The binder covers a mostly helical surface of a predicted pyrophosphatase from Oenococcus oeni. The patch takes in a short loop and the helices on either side, with aromatic side chains lying next to a cluster of glutamates. Every structure and binding outcome here comes from a model, and none is measured.

Target: MNLTEHEKWLINFYKQRNWYQYSPFIRLNYLSEETGELSRAIRAIEIGRDHPGDKQLSSIKKRDNLQEELADILDQLLIFCSKYNIDPNCLLSASENKLKKRFPE

Starting nanobody: QVKLEESGGGLVQAGGSLRLSCAASGSTSRIMAMGWFRQAPGKEREFVADIHPKLGITYYADSVKGRFTIYRDNYKNTVYLQMNSLKPEDTAVYYCNALMYRHLRQYWGQGTQVTVSS

Here is the predicted structure of the unmutated complex.
Amino acid sequence: MNLTEHEKWLINFYKQRNWYQYSPFIRLNYLSEETGELSRAIRAIEIGRDHPGDKQLSSIKKRDNLQEELADILDQLLIFCSKYNIDPNCLLSASENKLKKRFPE
Amino acid sequence: QVKLEESGGGLVQAGGSLRLSCAASGSTSRIMAMGWFRQAPGKEREFVADIHPKLGITYYADSVKGRFTIYRDNYKNTVYLQMNSLKPEDTAVYYCNALMYRHLRQYWGQGTQVTVSS
Repeated sequence: MNLTEHEKWLINFYKQRNWYQYSPFIRLNYLSEETGELSRAIRAIEIGRDHPGDKQLSSIKKRDNLQEELADILDQLLIFCSKYNIDPNCLLSASENKLKKRFPE
Repeated sequence: QVKLEESGGGLVQAGGSLRLSCAASGSTSRIMAMGWFRQAPGKEREFVADIHPKLGITYYADSVKGRFTIYRDNYKNTVYLQMNSLKPEDTAVYYCNALMYRHLRQYWGQGTQVTVSS
């Protein structure tokens, strides 16, 4: 499944659950909360447990948690793209063009 | 867990007004948004309005902008929908909705009928 196929599936999945219709302000607030979860996942990998007696989560579990939070954030960005009629592939081009212009080889 | 109870629906003539109320109880500190959806017979449930419980930011469907106002009473965990200039096409069951901070968890009220006669 590629990004375009996933976006199509995701929009339908959200519409069926009435998650698609929320205002952009509420969706932005939700995205902010997911960024907090990503921060926790990164800290679990990079800092680990602060208490010496605690058992650590496995490296596999920590990686799975990070992937989950990255996927959640990506999904919110794709819904924003859909709500504003933006092709996600245009974001890739916009980023590349901006960076090439500002930092020529 | 959150429980939502709607009230204020009824029959009203076109051009009239109604105020809907939605009282939230239970774990209300975790509510990220409250709002209203509606469903007319034979149609899909549609968004009407939502409000951020802390910031008070409101948002409206285009079909109700300028006629409906959503607002909250912070002390009672209650959200209101003031509906003015009602039209027959506003006839629907109106549902209160709460969205929680984590996992897109939603709670719905039982619905309250609004009927606008011509």

Numbering runs sequentially along each chain, without an antibody numbering scheme. Swaps are always in the binder, and each mutant is compared with the parent sequence, the best design up to that point.

The first mutant is T58V/Y59V/Y101H. In CDR2, Thr58 grazes target Phe25 and Tyr59 lies against target Ser23, Pro24 and Phe25; in CDR3, Tyr101 rests on target Glu33. This set of swaps is predicted to disfavor binding strongly. No reliable pose emerges, so any explanation is an inference from the parent. Valine is probably too short to cover the surface under the Tyr59 ring.

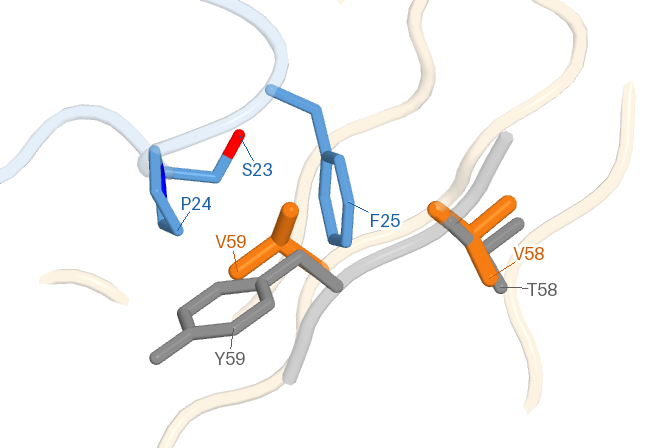
Y59V and T58V overlaid on the parent pose near target Ser23, Pro24 and Phe25, with old side chains gray, new ones orange and target residues blue. These views use one predicted model apiece and draw its polar contacts as dashes; only those that persist from model to model count as bonds in the text.

In A33F/R102H/Q106S, Ala33 of CDR1 touches target Ile26, Arg102 forms a salt bridge with target Glu37, and Gln106 hydrogen-bonds to target Tyr22 and the Asn18 backbone. The thing to know is that the modelled interaction weakens greatly. The binder has no dependable placement. Phenylalanine may crowd Ile26, while histidine and serine lack the reach of the residues they replace.

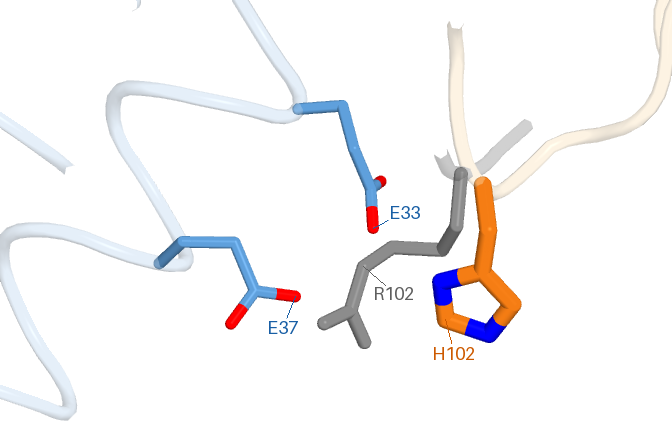
R102H beside target Glu33 and Glu37.

I51E/Y59N/R102S changes Ile51, a CDR2 residue that only brushes target Ile26, along with the Tyr59 ring and the Arg102 salt bridge. The predicted call is strongly unfavorable, with no settled pose. Small polar residues plausibly replace neither the ring's broad contact nor the arginine's charge.

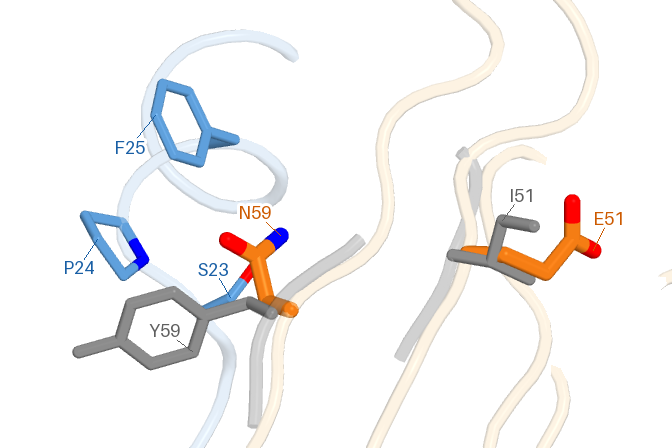
Y59N and I51E near target Ser23, Pro24 and Phe25.

Next is I57T/Y59I/N97S. Ile57 and Tyr59 both lean on target Phe25, and Asn97 of CDR3 hydrogen-bonds to target Tyr22. If tested, this mutant is expected to come out far behind the parent. Its placement is uncertain. Isoleucine keeps position 59 hydrophobic but lacks a flat face, and serine may fall short of Tyr22.

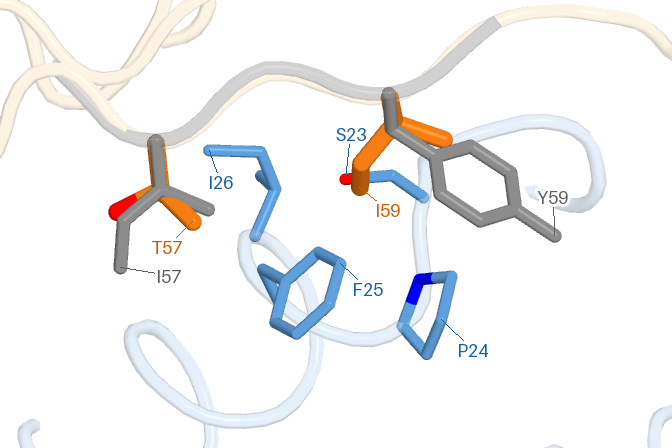
Y59I and I57T overlaid on the parent pose by target Ser23, Pro24, Phe25 and Ile26.

D50R/Y59R/Y101S alters both tyrosines and Asp50 of CDR2, which hydrogen-bonds to the side chain and backbone of target Ser23. Together these swaps heavily disfavor binding in the model, which yields no trustworthy complex. Arginine at 50 puts a long hydrogen-bond donor where a short acceptor sat, a likely mismatch for Ser23.

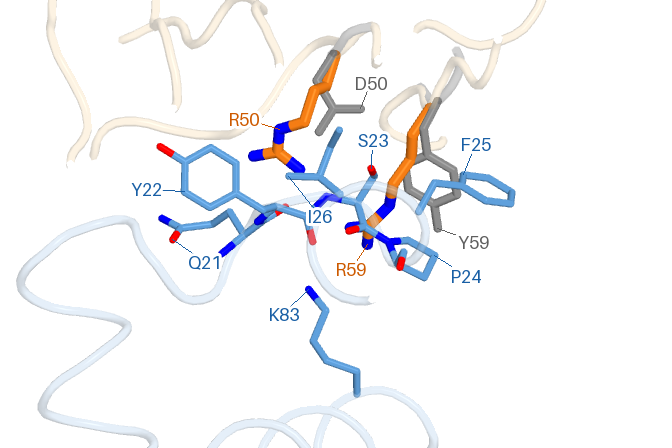
Y59R and D50R overlaid on the parent pose along target residues Gln21 to Ile26.

L104K/R105G/Q106E rewrites the end of CDR3. Leu104 nestles among target Tyr14, Trp19 and Tyr30, with backbone hydrogen bonds to the latter two. Arg105 has no lasting target contact, and Gln106 reaches the target loop. The predicted interaction is much weaker, and no pose is convincing. Lysine would bring charge into an aromatic pocket, and glutamate cannot donate a hydrogen bond as glutamine does.

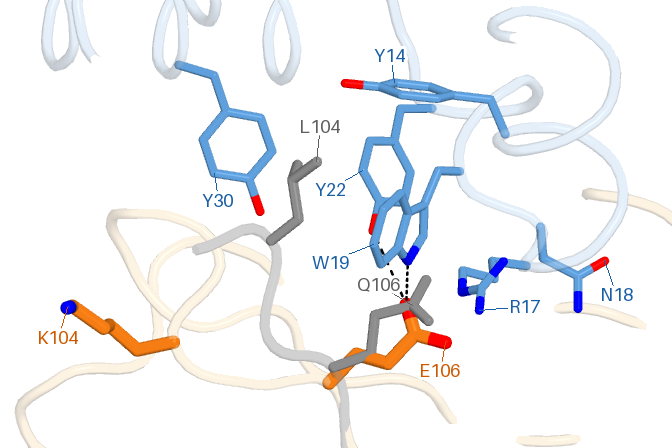
Q106E and L104K near target Tyr14, Asn18, Trp19, Tyr22 and Tyr30.

D50K/I57K/R102S replaces the partners of target Ser23, Phe25 and Glu37, respectively. The computed verdict is strongly unfavorable, and the binding geometry is unresolved. Lysine at 50 probably cannot keep the Ser23 hydrogen bonds, and serine at 102 offers Glu37 no countercharge.

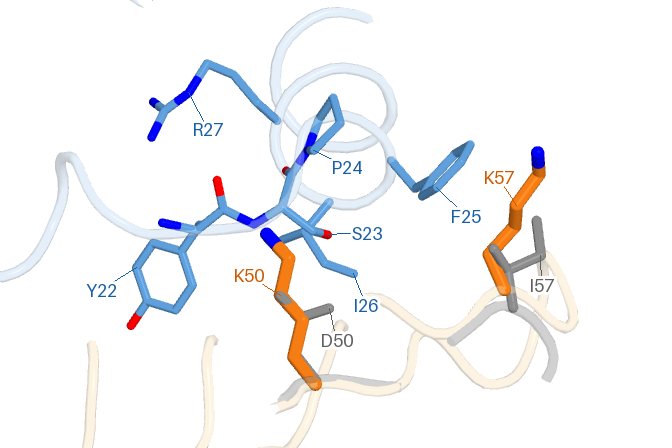
D50K and I57K overlaid on the parent pose near target Ser23, Phe25 and Ile26.

In M32I/L99V/R102N, Met32 of CDR1 lies across target Asn29 and Tyr30, Leu99 of CDR3 meets target Tyr22, and Arg102 pairs with target Glu37. This mutant is expected to finish behind the parent. The drop is plain, though smaller than the earlier ones, and again no pose is reliable. The two hydrophobic swaps trade reach for branching near the backbone, which may loosen the fit as the salt bridge is lost.

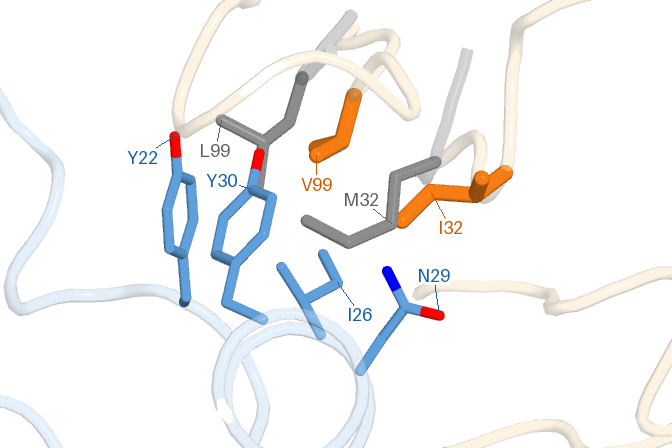
L99V and M32I among target Tyr22, Ile26, Asn29 and Tyr30.

A33D/Y101F/L104F changes the residues facing target Ile26, target Glu33 and the aromatic pocket. The combination is predicted to work strongly against binding, and the model cannot place it with assurance. Aspartate is a poor neighbor for nonpolar Ile26, and phenylalanine may overfill the space that leucine occupies.

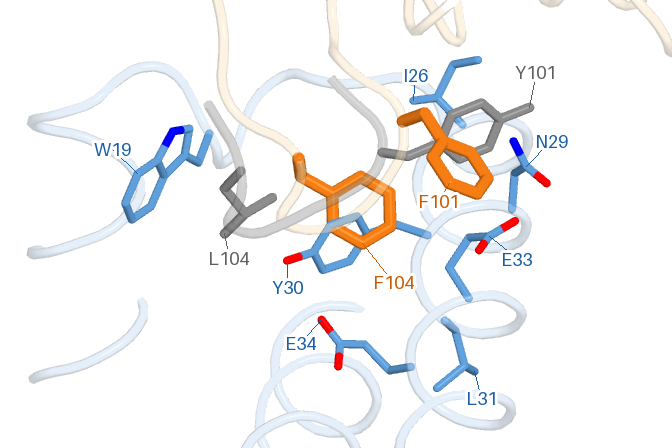
L104F and Y101F overlaid on the parent pose near target Trp19, Tyr30, Glu33 and Glu34.

In A33G/H52V/T58V, Ala33 touches target Ile26, His52 of CDR2 contacts that same residue and hydrogen-bonds to target Asn29, and Thr58 skims target Phe25. The thing to know is that the predicted interaction becomes much stronger. Val52 gives up the hydrogen bond but sits against Phe25 and Ile26, while Gly33 and Val58 make only glancing contact. Met32 gains a backbone hydrogen bond to target Asn29 and contact with target Glu33. Gln106 shifts its backbone partner from target Asn18 to Arg17 and loses its packing against target Trp19 and Tyr22. Smaller residues at 33 and 52 may let the binder settle onto the hydrophobic part of the helix, though no single swap can be credited. All three carry forward as the new parent sequence.

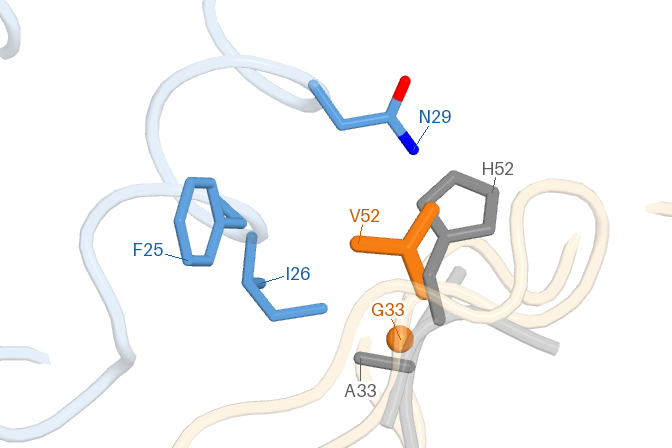
H52V and A33G against target Phe25, Ile26 and Asn29.

N97F/L99Y/L104I changes Asn97 and Leu99, which both contact target Tyr22, and Leu104 in the aromatic pocket. The modelled call is strongly unfavorable, with no credible pose. Two added rings may crowd Tyr22, and phenylalanine cannot keep the Asn97 hydrogen bond.

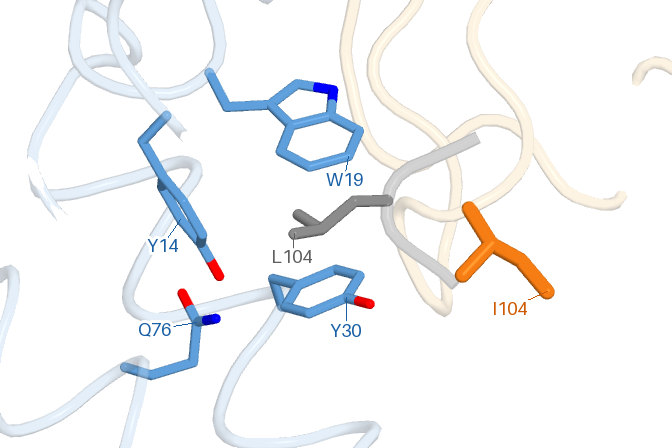
L104I overlaid on the parent pose near target Tyr14, Trp19, Tyr30 and Gln76.

G33P/D50Y/L104I alters Gly33 beside target Ile26, Asp50, which now rests on Ile26 as well as bonding to target Ser23, and the pocket leucine. If tested, it is predicted to trail the parent by a wide margin. No placement is secure. Proline constrains the CDR1 backbone, and tyrosine is probably too large for the site of Asp50.

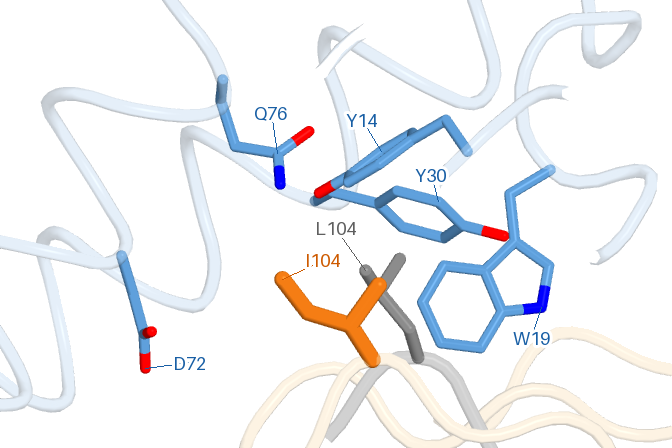
L104I among target Tyr14, Trp19, Tyr30 and Gln76.

I57V/L99N/Y101K replaces side chains that lie on target Phe25, Tyr22 and Glu33, in that order. These swaps markedly disfavor predicted binding. Here a pose survives: Val57 still meets Phe25, and Asn99 hydrogen-bonds to Tyr22 and touches target Ile26. Lys101 only grazes target Tyr30 and Glu33, forming no salt bridge. The Met100 backbone gains a bond to Tyr30, but Met32 loses its bond to target Asn29 and its Glu33 contact, and Asp50 loses the target Ser23 backbone. The new polar contacts apparently do not repay these losses.

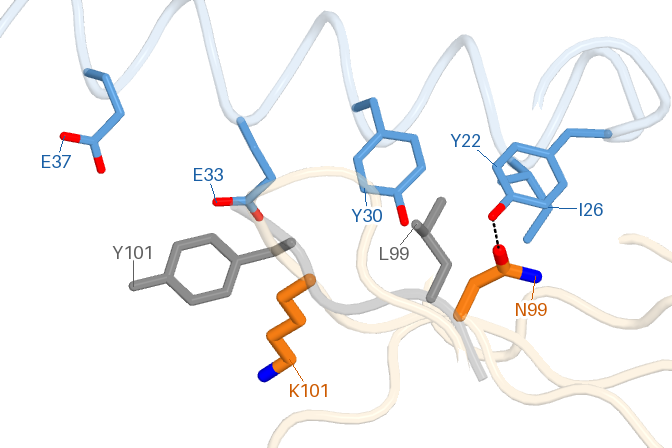
L99N and Y101K near target Tyr22, Ile26, Tyr30 and Glu33.

In M32I/D50M/R102T, Met32 spans target Asn29, Tyr30 and Glu33, Asp50 holds target Ser23, and Arg102 now bridges to both target Glu37 and Glu69. The computed interaction weakens sharply, leaving no dependable pose. Methionine has no carboxylate for Ser23, and threonine has no charge for the glutamates, so both polar anchors are probably lost.

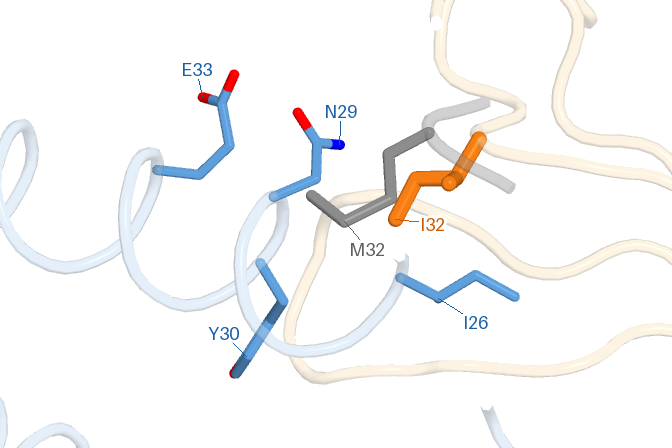
M32I beside target Ile26, Asn29, Tyr30 and Glu33.

D50F/L99E/Y101E changes the residues that meet target Ser23, Tyr22 and Glu33. The predicted call is strongly unfavorable, and the complex is poorly defined. Phenylalanine cannot make the Ser23 hydrogen bonds, and glutamate at 101 would likely be repelled by the target's acidic patch.

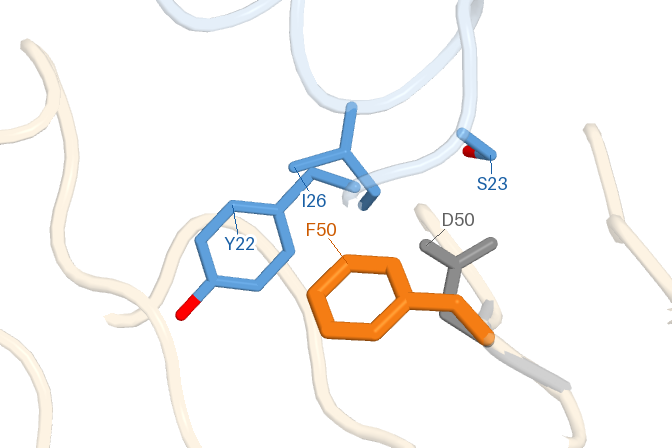
D50F overlaid on the parent pose by target Tyr22, Ser23 and Ile26.

G33A/V58T/R105G restores two starting residues, at positions that lightly touch target Ile26 and Phe25, and removes Arg105, which has no steady target partner. This mutant is expected to land far behind the parent. It has no reliable pose, and such sparse contacts do not explain the drop. Val52 remains, so it does not secure the earlier gain in this setting, but the reversions cannot be separated from the added flexibility of Gly105.

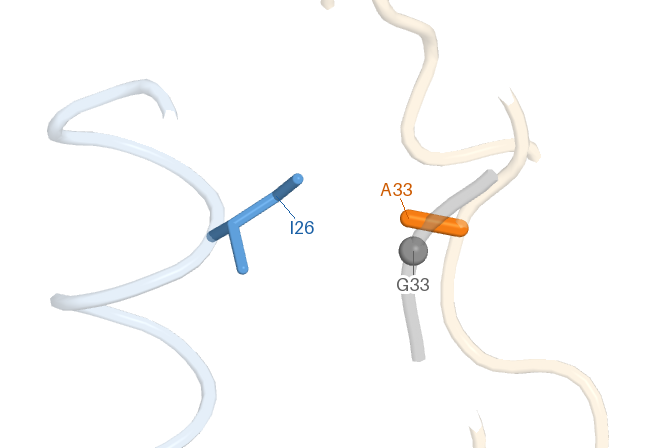
G33A next to target Ile26.

In Y59Q/M100I/R102V, Tyr59 covers target Ser23 to Phe25, Met100 of CDR3 brushes target Tyr30, and Arg102 pairs with target Glu37 and Glu69. The swaps strongly disfavor binding in the model, and no pose is well supported. Losing the ring and the positive charge together is again the likeliest cause.

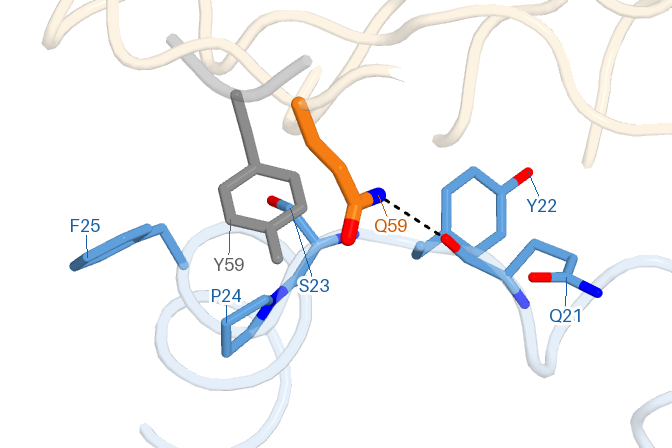
Y59Q near target Ser23, Pro24 and Phe25.

L55F/I57E/M100G changes Leu55 of CDR2, which has no persistent target contact, Ile57 on target Phe25, and Met100 at the edge of target Tyr30. The thing to know is that the predicted interaction plainly strengthens. Phe55 just reaches target Asn29, Glu57 still lies on Phe25, presumably through its methylene groups, and Gly100 stays in light contact with Tyr30. Leu99 gains contact with Tyr30, and Gln106 recovers its bond to the target Asn18 backbone and its contact with target Trp19. Glycine may let CDR3 seat better, but the three effects are not separable. This mutant becomes the parent sequence.

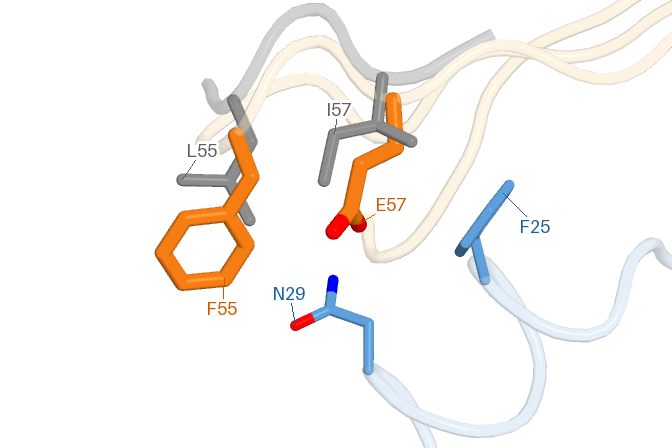
I57E and L55F near target Phe25 and Asn29.

V52I/Y101F/L104V alters Val52, now against target Phe25, Ile26 and Asn29, Tyr101 on target Glu33, and Leu104 in the aromatic pocket. The computed call is strongly unfavorable. A pose remains, with Ile52 keeping the same partners and Phe101 spreading over target Tyr30, Glu33, Glu34 and Glu37. Val104, however, loses its packing against target Tyr14 and Tyr30 and its backbone bond to target Trp19, and Met32 no longer rests on target Asn29. An underfilled pocket probably outweighs the wider contact at 101.

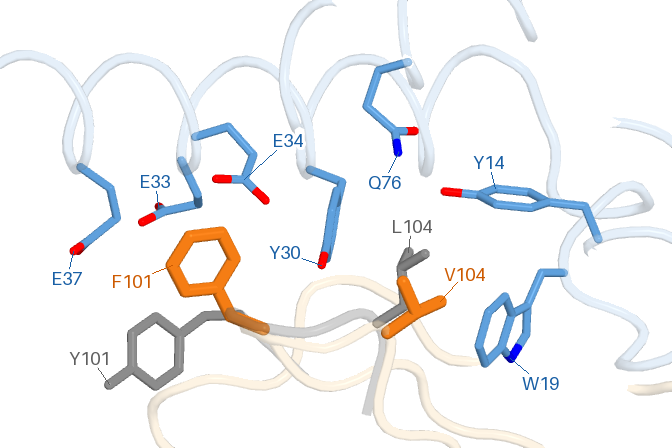
L104V and Y101F among target Tyr14, Trp19, Tyr30, Glu33, Glu34 and Glu37.

The best design overall carries A33G/H52V/L55F/I57E/T58V/M100G. It is predicted to bind far better than the starting nanobody, with moderate confidence in the modelled interface.

Final nanobody: QVKLEESGGGLVQAGGSLRLSCAASGSTSRIMGMGWFRQAPGKEREFVADIVPKFGEVYYADSVKGRFTIYRDNYKNTVYLQMNSLKPEDTAVYYCNALGYRHLRQYWGQGTQVTVSS

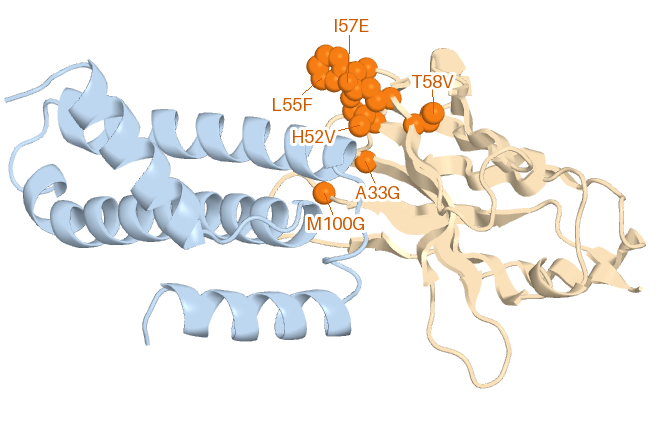
The whole final complex, with the target pale blue, the binder pale orange and side chains that differ from the start as orange spheres.

The predictions favor a binder that matches each part of this surface, though every swap comes in a group and single-position preferences remain inferences. In CDR3, they favor leucine at 104 for the pocket of target Tyr14, Trp19 and Tyr30, and arginine at 102 for target Glu37 and Glu69. Tyr101 covers target Glu33, while Asn97, Leu99 and Gln106 surround target Tyr22. In CDR2, they favor a short hydrogen-bond acceptor, Asp50, at target Ser23 and the Tyr59 ring over target Ser23 to Phe25. In CDR1, the long, flexible Met32 spans target Asn29, Tyr30 and Glu33. Framework residues Phe37, Phe47 and Trp108, never varied, meet target Asn18 and Gln21.

The predicted gains come from around these anchors: glycine at 33 with valine at 52 and 58, facing target Phe25 and Ile26, and then Phe55, Glu57 and Gly100 together. The predictions argue against bulk or charge at 33, large side chains at 50, losing the ring at 59 or the positive charge at 102, and even conservative replacements of Leu104.